The target is a domain-sized sequence from a Phocaeicola protein containing an RNA polymerase alpha subunit C-terminal domain. Its site spans helices, strands and loops, mixing nonpolar, polar and charged side chains.

Target sequence: MGIVEKKLRTMAIRALCQGGFMKVNWCMRNEVKYTIESINVEVLIGTPDEDFKKYRGVGDKVLVEILKIRDKVKSLYNYD

The binder is an antibody Fv with this starting sequence: VH: EVQLQQSGAELVRPGALVKLSCKASGFTSTLLILHWVKQRPEQGLEWIGRILINLGRPIYDPKFQGKASITADTSSNTAYLQLSSLTSEDTAVYYCARDEHDVLFSWLGYWGQGTSVTVSS VL: DIQMTQSPASLSVSVGETVTITCRASENIDDDVAWYQQKQGKSPQLLVYAADELADGVPSRFSGSGSGTQYSLKINSLQSEDFGNYYCQHSQNGPLLTFGGGTKLEIK

Structure prediction before any mutation:
Amino acid sequence: MGIVEKKLRTMAIRALCQGGFMKVNWCMRNEVKYTIESINVEVLIGTPDEDFKKYRGVGDKVLVEILKIRDKVKSLYNYD
Amino acid sequence: EVQLQQSGAELVRPGALVKLSCKASGFTSTLLILHWVKQRPEQGLEWIGRILINLGRPIYDPKFQGKASITADTSSNTAYLQLSSLTSEDTAVYYCARDEHDVLFSWLGYWGQGTSVTVSS
Amino acid sequence: DIQMTQSPASLSVSVGETVTITCRASENIDDDVAWYQQKQGKSPQLLVYAADELADGVPSRFSGSGSGTQYSLKINSLQSEDFGNYYCQHSQNGPLLTFGGGTKLEIK
């Protein structure tokens, strides 16, 4: 996974945290490493795609990463 | 520190039923997903299934549907693996493991010590 | 479902050599690869996740690489404690985890 893709994933995670969709604990020296504290699954899954763009830093590329995250969460929580 | 403590070895008869346990401690996250993995003697790793502890809804590899039943007790942070209609093919070490994930990938960062199940005909 | 083929099945090498173990997926798995080490009589232990991220406490002589459908685990300057079994794994089959068939690393 390239450096640009890791930055986009980090931006997506930060946006989701700011929007209240999840909470993570970031590594003190490495902002790309984190552990997931909690996920507000129902809200994340129920949010229309374009509504994520209202959060800071979310353009088309970051949105793609957010949707990948939502799809993984659906799979982890058996919503598929 | 994270620990997964599994129940002791089992010697059982064909056709019987066994229930294995895995108690999790030392977690800092509320998202607890435990997996069960089978390893027959001198063979590789086979994924059985997993459970979200707080939701109690397991998912299985199709090969293990009807064989395995995964449940959880949220109050004790314990997952269970029940194996039914035992045959010699069920003789194996059974591991529990904790899902460590970012939001795109899953991997097993912590493993229990394993529980040996021997089905003796 | 996306298959995972691990090679070689076994490898006999000497201490100090460099080894490479490979996993091939039948479709792109987007760097979703973990590598595990299992020493005789012990539980598996995580070495690498996300294709190239070294797990905490794992010696730097281990490294992961690859993209798309082909991924590798490299062990530089093999040590006596590195002998055992190695497995790759991906999680791109929905909620399922898929393991490779394993590689037995033996002392020559």

Numbering is sequential along each chain. Binder residues are marked VH or VL, and unmarked residues belong to the target. All structures and binding effects here are computed, and none is an experimental result.

## Variant 1

VH Leu52 rests against Tyr77, while VL Asp52 grazes Met1 and Lys6. What follows from combining VH L52F and VL D52M?

Prediction: Predicted binding is weaker, so the starting design remains the parent. No reliable pose emerges, and neither change can be singled out.

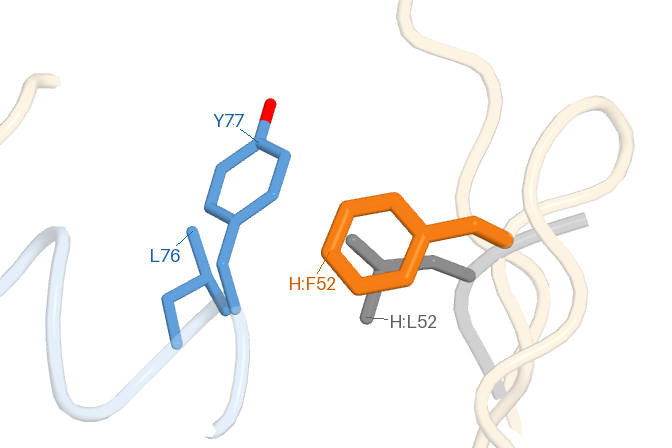
VH L52F is shown near Leu76 and Tyr77, with the old side chain gray, the new one orange and target residues blue. Throughout, dashed lines are the polar contacts of just the one model drawn; only those that persist from model to model count as bonds in the text.

## Variant 2

The framework residue VL Tyr49 lightly brushes Lys33. How does VL Y49W fare?

Prediction: The predicted effect is roughly neutral, and the parent is kept. The larger ring lies against Val32 and Lys33, but this extra contact apparently adds little.

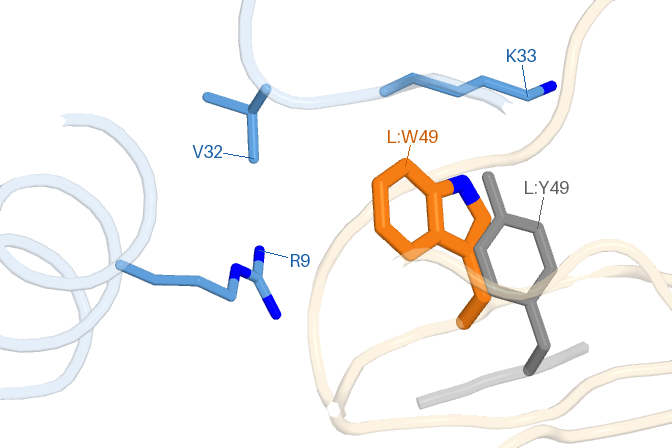
VL Y49W is shown with Arg9, Val32 and Lys33.

## Variant 3

VH Asp102 forms a salt bridge with Arg9 and touches Tyr34, and VL Ser91 hydrogen-bonds to Lys72. What do VH D102Y and VL S91R do together?

Prediction: The calculation disfavors the pair and cannot place the variant with confidence. Removing an acid near Arg9 and adding a base near Lys72 may both worsen the charge match.

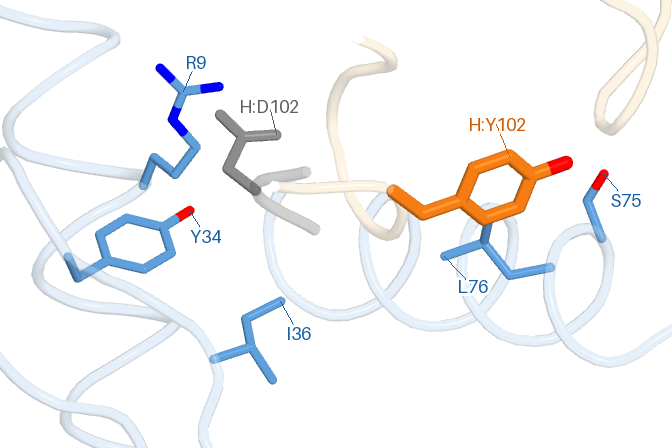
VH D102Y is overlaid on the parent's pose near Arg9, Tyr34 and Ile36.

## Variant 4

VH Ser29 hydrogen-bonds to the Ile36 backbone, while VH Ser106 skims Lys72 and Leu76. What is the effect of VH S29D with VH S106P?

Prediction: Predicted binding is about the same, so the parent stays. The pose shifts, leaving VH Asp29 just reaching Thr35 and VH Pro106 without a lasting contact. Gains, including a hydrogen bond from VH Asp102 to Tyr34, may offset losses such as its salt bridge with Arg9.

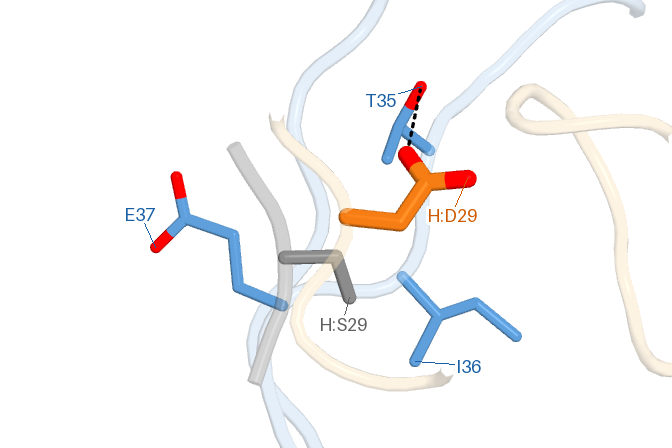
VH S29D appears beside Thr35, Ile36 and Glu37.

## Variant 5

VH Val103, in CDR-H3, sits among Ile13, Met22, Ile36 and Ile69, and VL Pro95 only grazes Ser75. How does VH V103L plus VL P95R compare with the parent?

Prediction: Predicted binding is stronger, and this variant becomes the parent. VH Leu103 gives up Ile13 but reaches Ile39 and Val73 in the same nonpolar pocket. VL Arg95 hydrogen-bonds to Asn78 and the Ser75 backbone and forms a salt bridge with Asp80. Fuller packing, the new polar links or both could outweigh losses elsewhere, including the bond from VL Ser91 to Lys72.

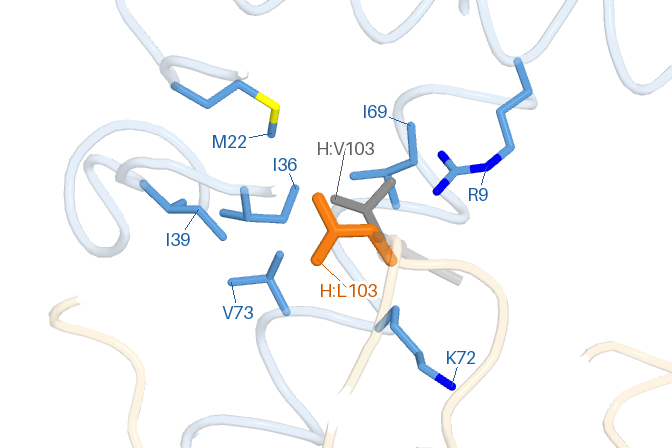
VH V103L is shown among Met22, Ile36, Ile39, Ile69 and Val73.

## Variant 6

VH Phe105 leans on Met1. What happens with VH F105E?

Prediction: The predicted effect is negative. The glutamate gains a salt bridge with Arg9, but both it and VH Leu104 lose hold of Met1. The ion pair probably does not repay the loss of aromatic packing and the cost of taking a charge out of water.

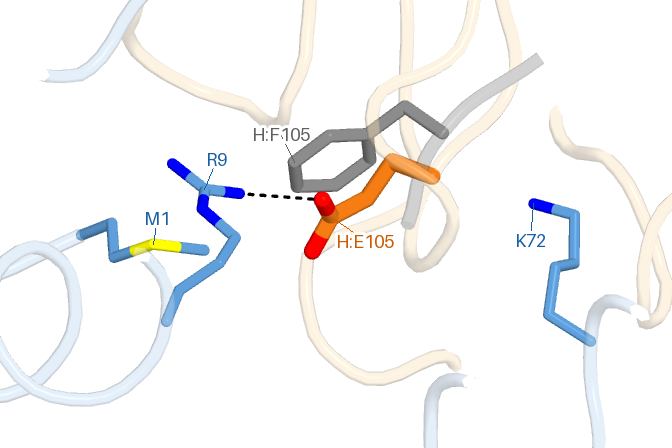
VH F105E is drawn with Met1, Arg9 and Lys72.

## Variant 7

VH Arg57 touches Asn78 and bonds to it through its own backbone, while VH Leu103 fills the nonpolar pocket. What comes of VH R57L with VH L103R?

Prediction: This variant is disfavored by the calculation. Its pose is uncertain, though forcing a charge among nonpolar side chains is a plausible cause. The role of VH R57L cannot be separated out.

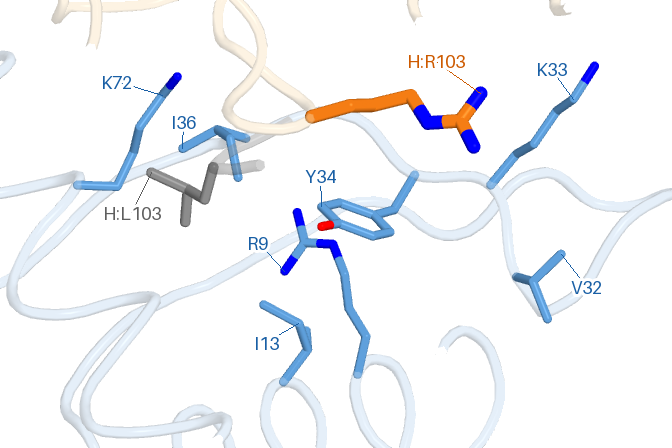
VH L103R is laid onto the parent's pose near Ile13, Tyr34 and Ile36.

## Variant 8

In the current parent, VH Ser106 hydrogen-bonds to Lys72. How does the calculation treat VH S106R?

Prediction: Predicted binding is weaker, with no dependable structure to inspect. Arginine may be too bulky here, or its charge may repel Lys72.

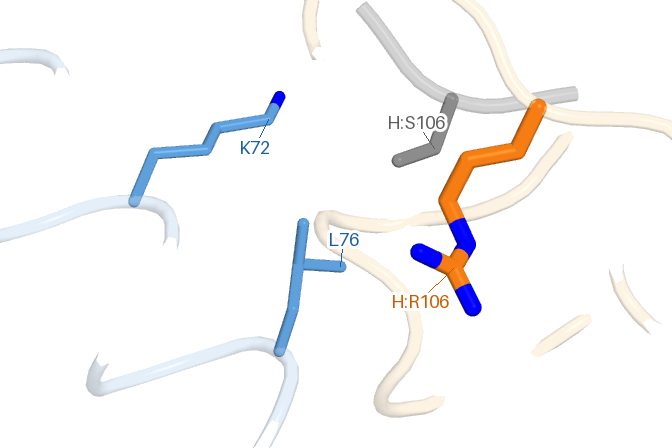
VH S106R appears with Lys72 and Leu76.

## Variant 9

VH Ser29 now only brushes Ile36 and Glu37, and VH Pro58 has no consistent target contact. What results from VH S29P and VH P58T?

Prediction: The predicted effect is strongly positive, and both changes pass into the new parent. VH Pro29 makes no lasting contact, while the VH Thr58 backbone hydrogen-bonds to Asn78. VH Leu103 gains Ile13 and a backbone bond to Tyr34, although VH Asp102 loses its salt bridge. Adding a proline may stiffen CDR-H1, and removing one frees a backbone NH in CDR-H2, so either change could contribute.

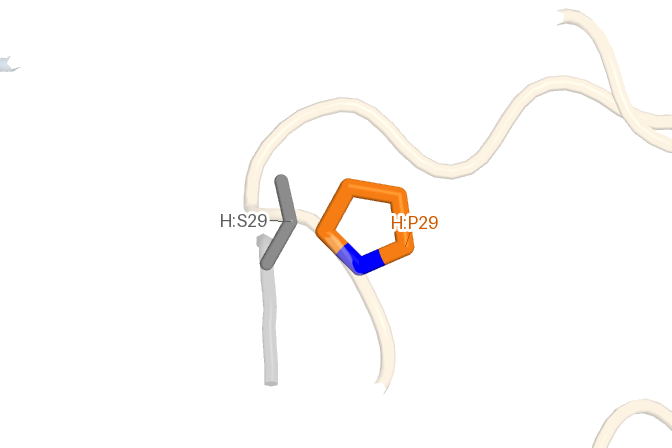
VH S29P is shown with the old binder laid onto the new pose and no target residue close enough to draw.

## Variant 10

VH Asp102 now simply rests against Tyr34. What does VH D102R do?

Prediction: The calculation disfavors it. The arginine touches Thr35 and pairs backbone to backbone with Ile36, but the pose shifts and VH Leu103 loses Ile13 and Met22. Accommodating a larger side chain seems to cost packing in the pocket.

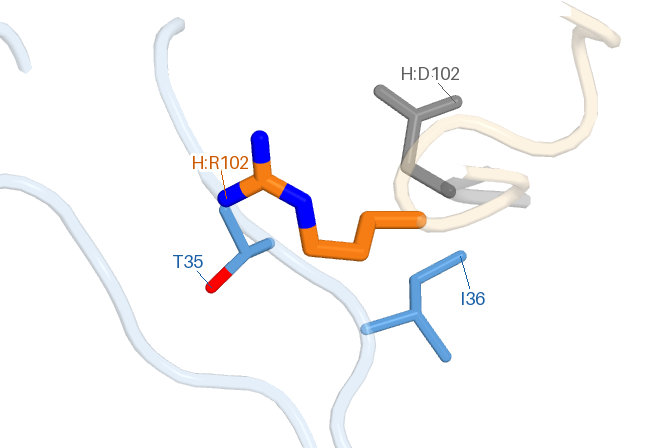
VH D102R is shown near Thr35 and Ile36, with the old binder laid onto the new pose.

## Variant 11

VH Phe105 now lies against Arg9, and VL Asp52 still grazes Met1 and Lys6. How do VH F105L and VL D52M fare together?

Prediction: Predicted binding is much weaker. VH Leu105 leaves Arg9 and scarcely reaches Lys72, and VL Met52 has no stable contact. Loss of the aromatic ring would fit variant 6, but VL D52M also appears in the disfavored variant 1, so either change may be responsible.

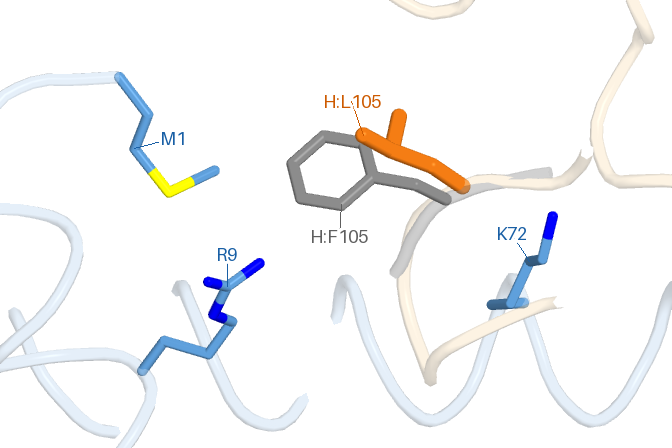
VH F105L is drawn with Met1, Arg9 and Lys72.

## Variant 12

VH Arg57 bonds to the Tyr77 backbone and touches Asn78, while VH Leu103 contacts Ile13, Met22, Tyr34, Ile36 and Ile69. What is expected of VH R57E with VH L103E?

Prediction: The pair is strongly disfavored by the calculation, which settles on no trustworthy pose. Together with variant 7, this suggests that the pocket rejects either charge, although both variants also replace VH Arg57.

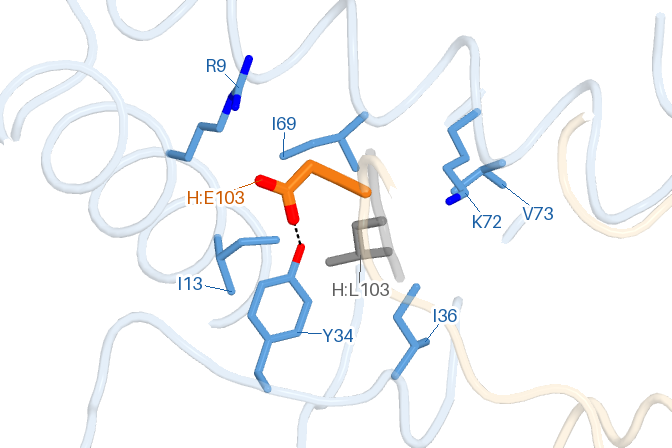
VH L103E is shown among Ile13, Tyr34, Ile36, Ile69 and Val73.

## Variant 13

VL Asn93, in CDR-L3, lies against Lys72 and hydrogen-bonds through its backbone to Ser75. What is the effect of VL N93S?

Prediction: The predicted effect is strongly negative. Serine makes only glancing contact with Lys72, Ser75 and Leu76. Elsewhere, VH Arg50 loses its bond to Ser75 and VH Leu103 trades Ile13 for Ile39. The longer asparagine probably helps seat both chains against this helix.

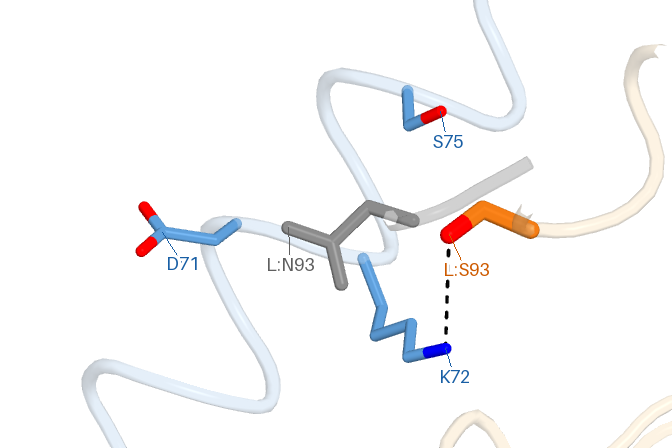
VL N93S appears beside Asp71, Lys72 and Ser75.

## Variant 14

VH Leu52 rests on Tyr77, and VL Asn93 engages Lys72 and Ser75. What happens when VH L52I accompanies VL N93S?

Prediction: Predicted binding is much weaker than the parent's. VH Ile52 only skims Leu76 and Tyr77, and VL Ser93 again makes faint contacts. Since VL N93S alone causes a large predicted loss, the effect of VH L52I remains unclear.

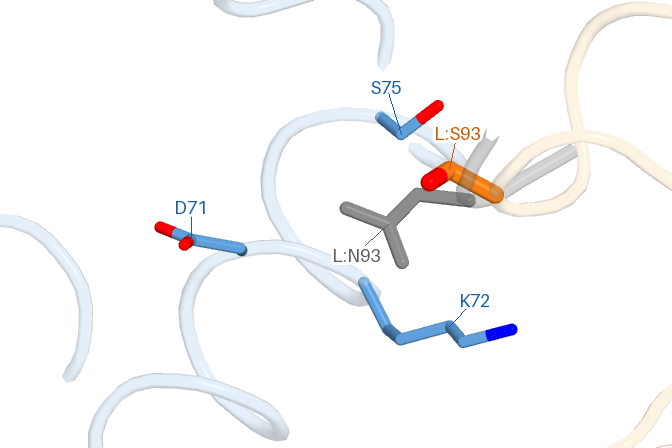
VL N93S is drawn with Asp71, Lys72 and Ser75.

## Variant 15

VH Leu104 sits against Arg9, Lys68 and Ile69. How does VH L104F compare?

Prediction: The change is strongly favored by the calculation and is kept. Phenylalanine retains those partners and adds Ile13 and Glu65, while the VH Phe105 backbone gains a hydrogen bond to Lys72. The broad ring probably covers more of the surface formed by the isoleucines and the nonpolar stems of the charged residues.

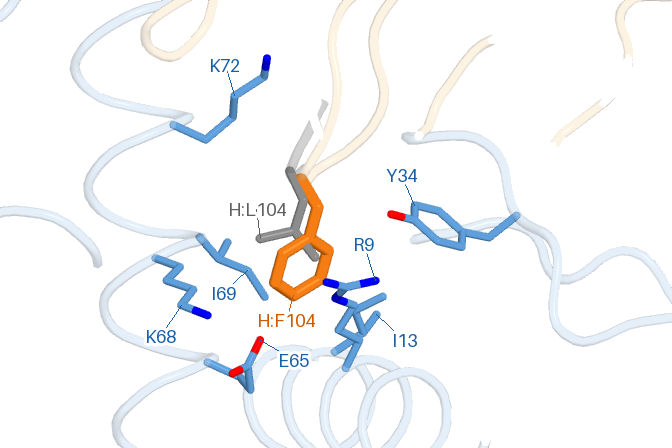
VH L104F is shown among Arg9, Ile13, Glu65, Lys68 and Ile69.

## The resulting design

Variant 15 is the best overall, carrying VH S29P, P58T, V103L and L104F along with VL P95R. Its predicted binding is much stronger than that of the starting design, and its interface is modelled with confidence.

Final sequence: VH: EVQLQQSGAELVRPGALVKLSCKASGFTPTLLILHWVKQRPEQGLEWIGRILINLGRTIYDPKFQGKASITADTSSNTAYLQLSSLTSEDTAVYYCARDEHDLFFSWLGYWGQGTSVTVSS VL: DIQMTQSPASLSVSVGETVTITCRASENIDDDVAWYQQKQGKSPQLLVYAADELADGVPSRFSGSGSGTQYSLKINSLQSEDFGNYYCQHSQNGRLLTFGGGTKLEIK

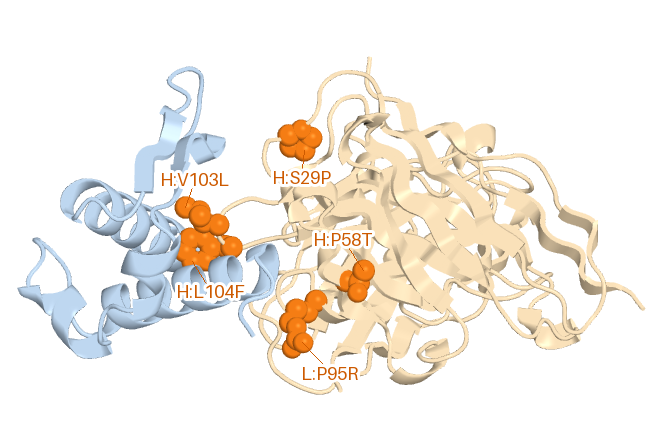
The whole final complex shows the target in pale blue, the binder in pale orange and the side chains changed from the start as orange spheres.

## What the target wants

The predictions favor a nonpolar CDR-H3 tip. VH Leu103 occupies the pocket lined by Ile13, Met22, Tyr34, Ile36 and Ile69. Beside it, aromatic rings are preferred, with VH Phe104 reaching from Arg9 and Ile13 to Glu65, Lys68 and Ile69, and VH Phe105 covering Met1 and Arg9.

Around this core, they favor polar contacts along the stretch from Lys72 to Asp80. VL Asn93 has the clearest support, and VH Arg50, VH Arg57 and the small VH Ser106 add hydrogen bonds, while VH Leu31 and VH Leu52 lie against Tyr77. VL Arg95 and VH Thr58 also reach this stretch but, like VH Leu103 and VH Pro29, are favored only as members of pairs.

The calculations argue against arginine at VH 102 or VH 106, glutamate at VH 105, serine at VL 93 and, less directly, any charge at VH 103. A new salt bridge or hydrogen bond does not appear worth the loss of packing at the CDR-H3 tip.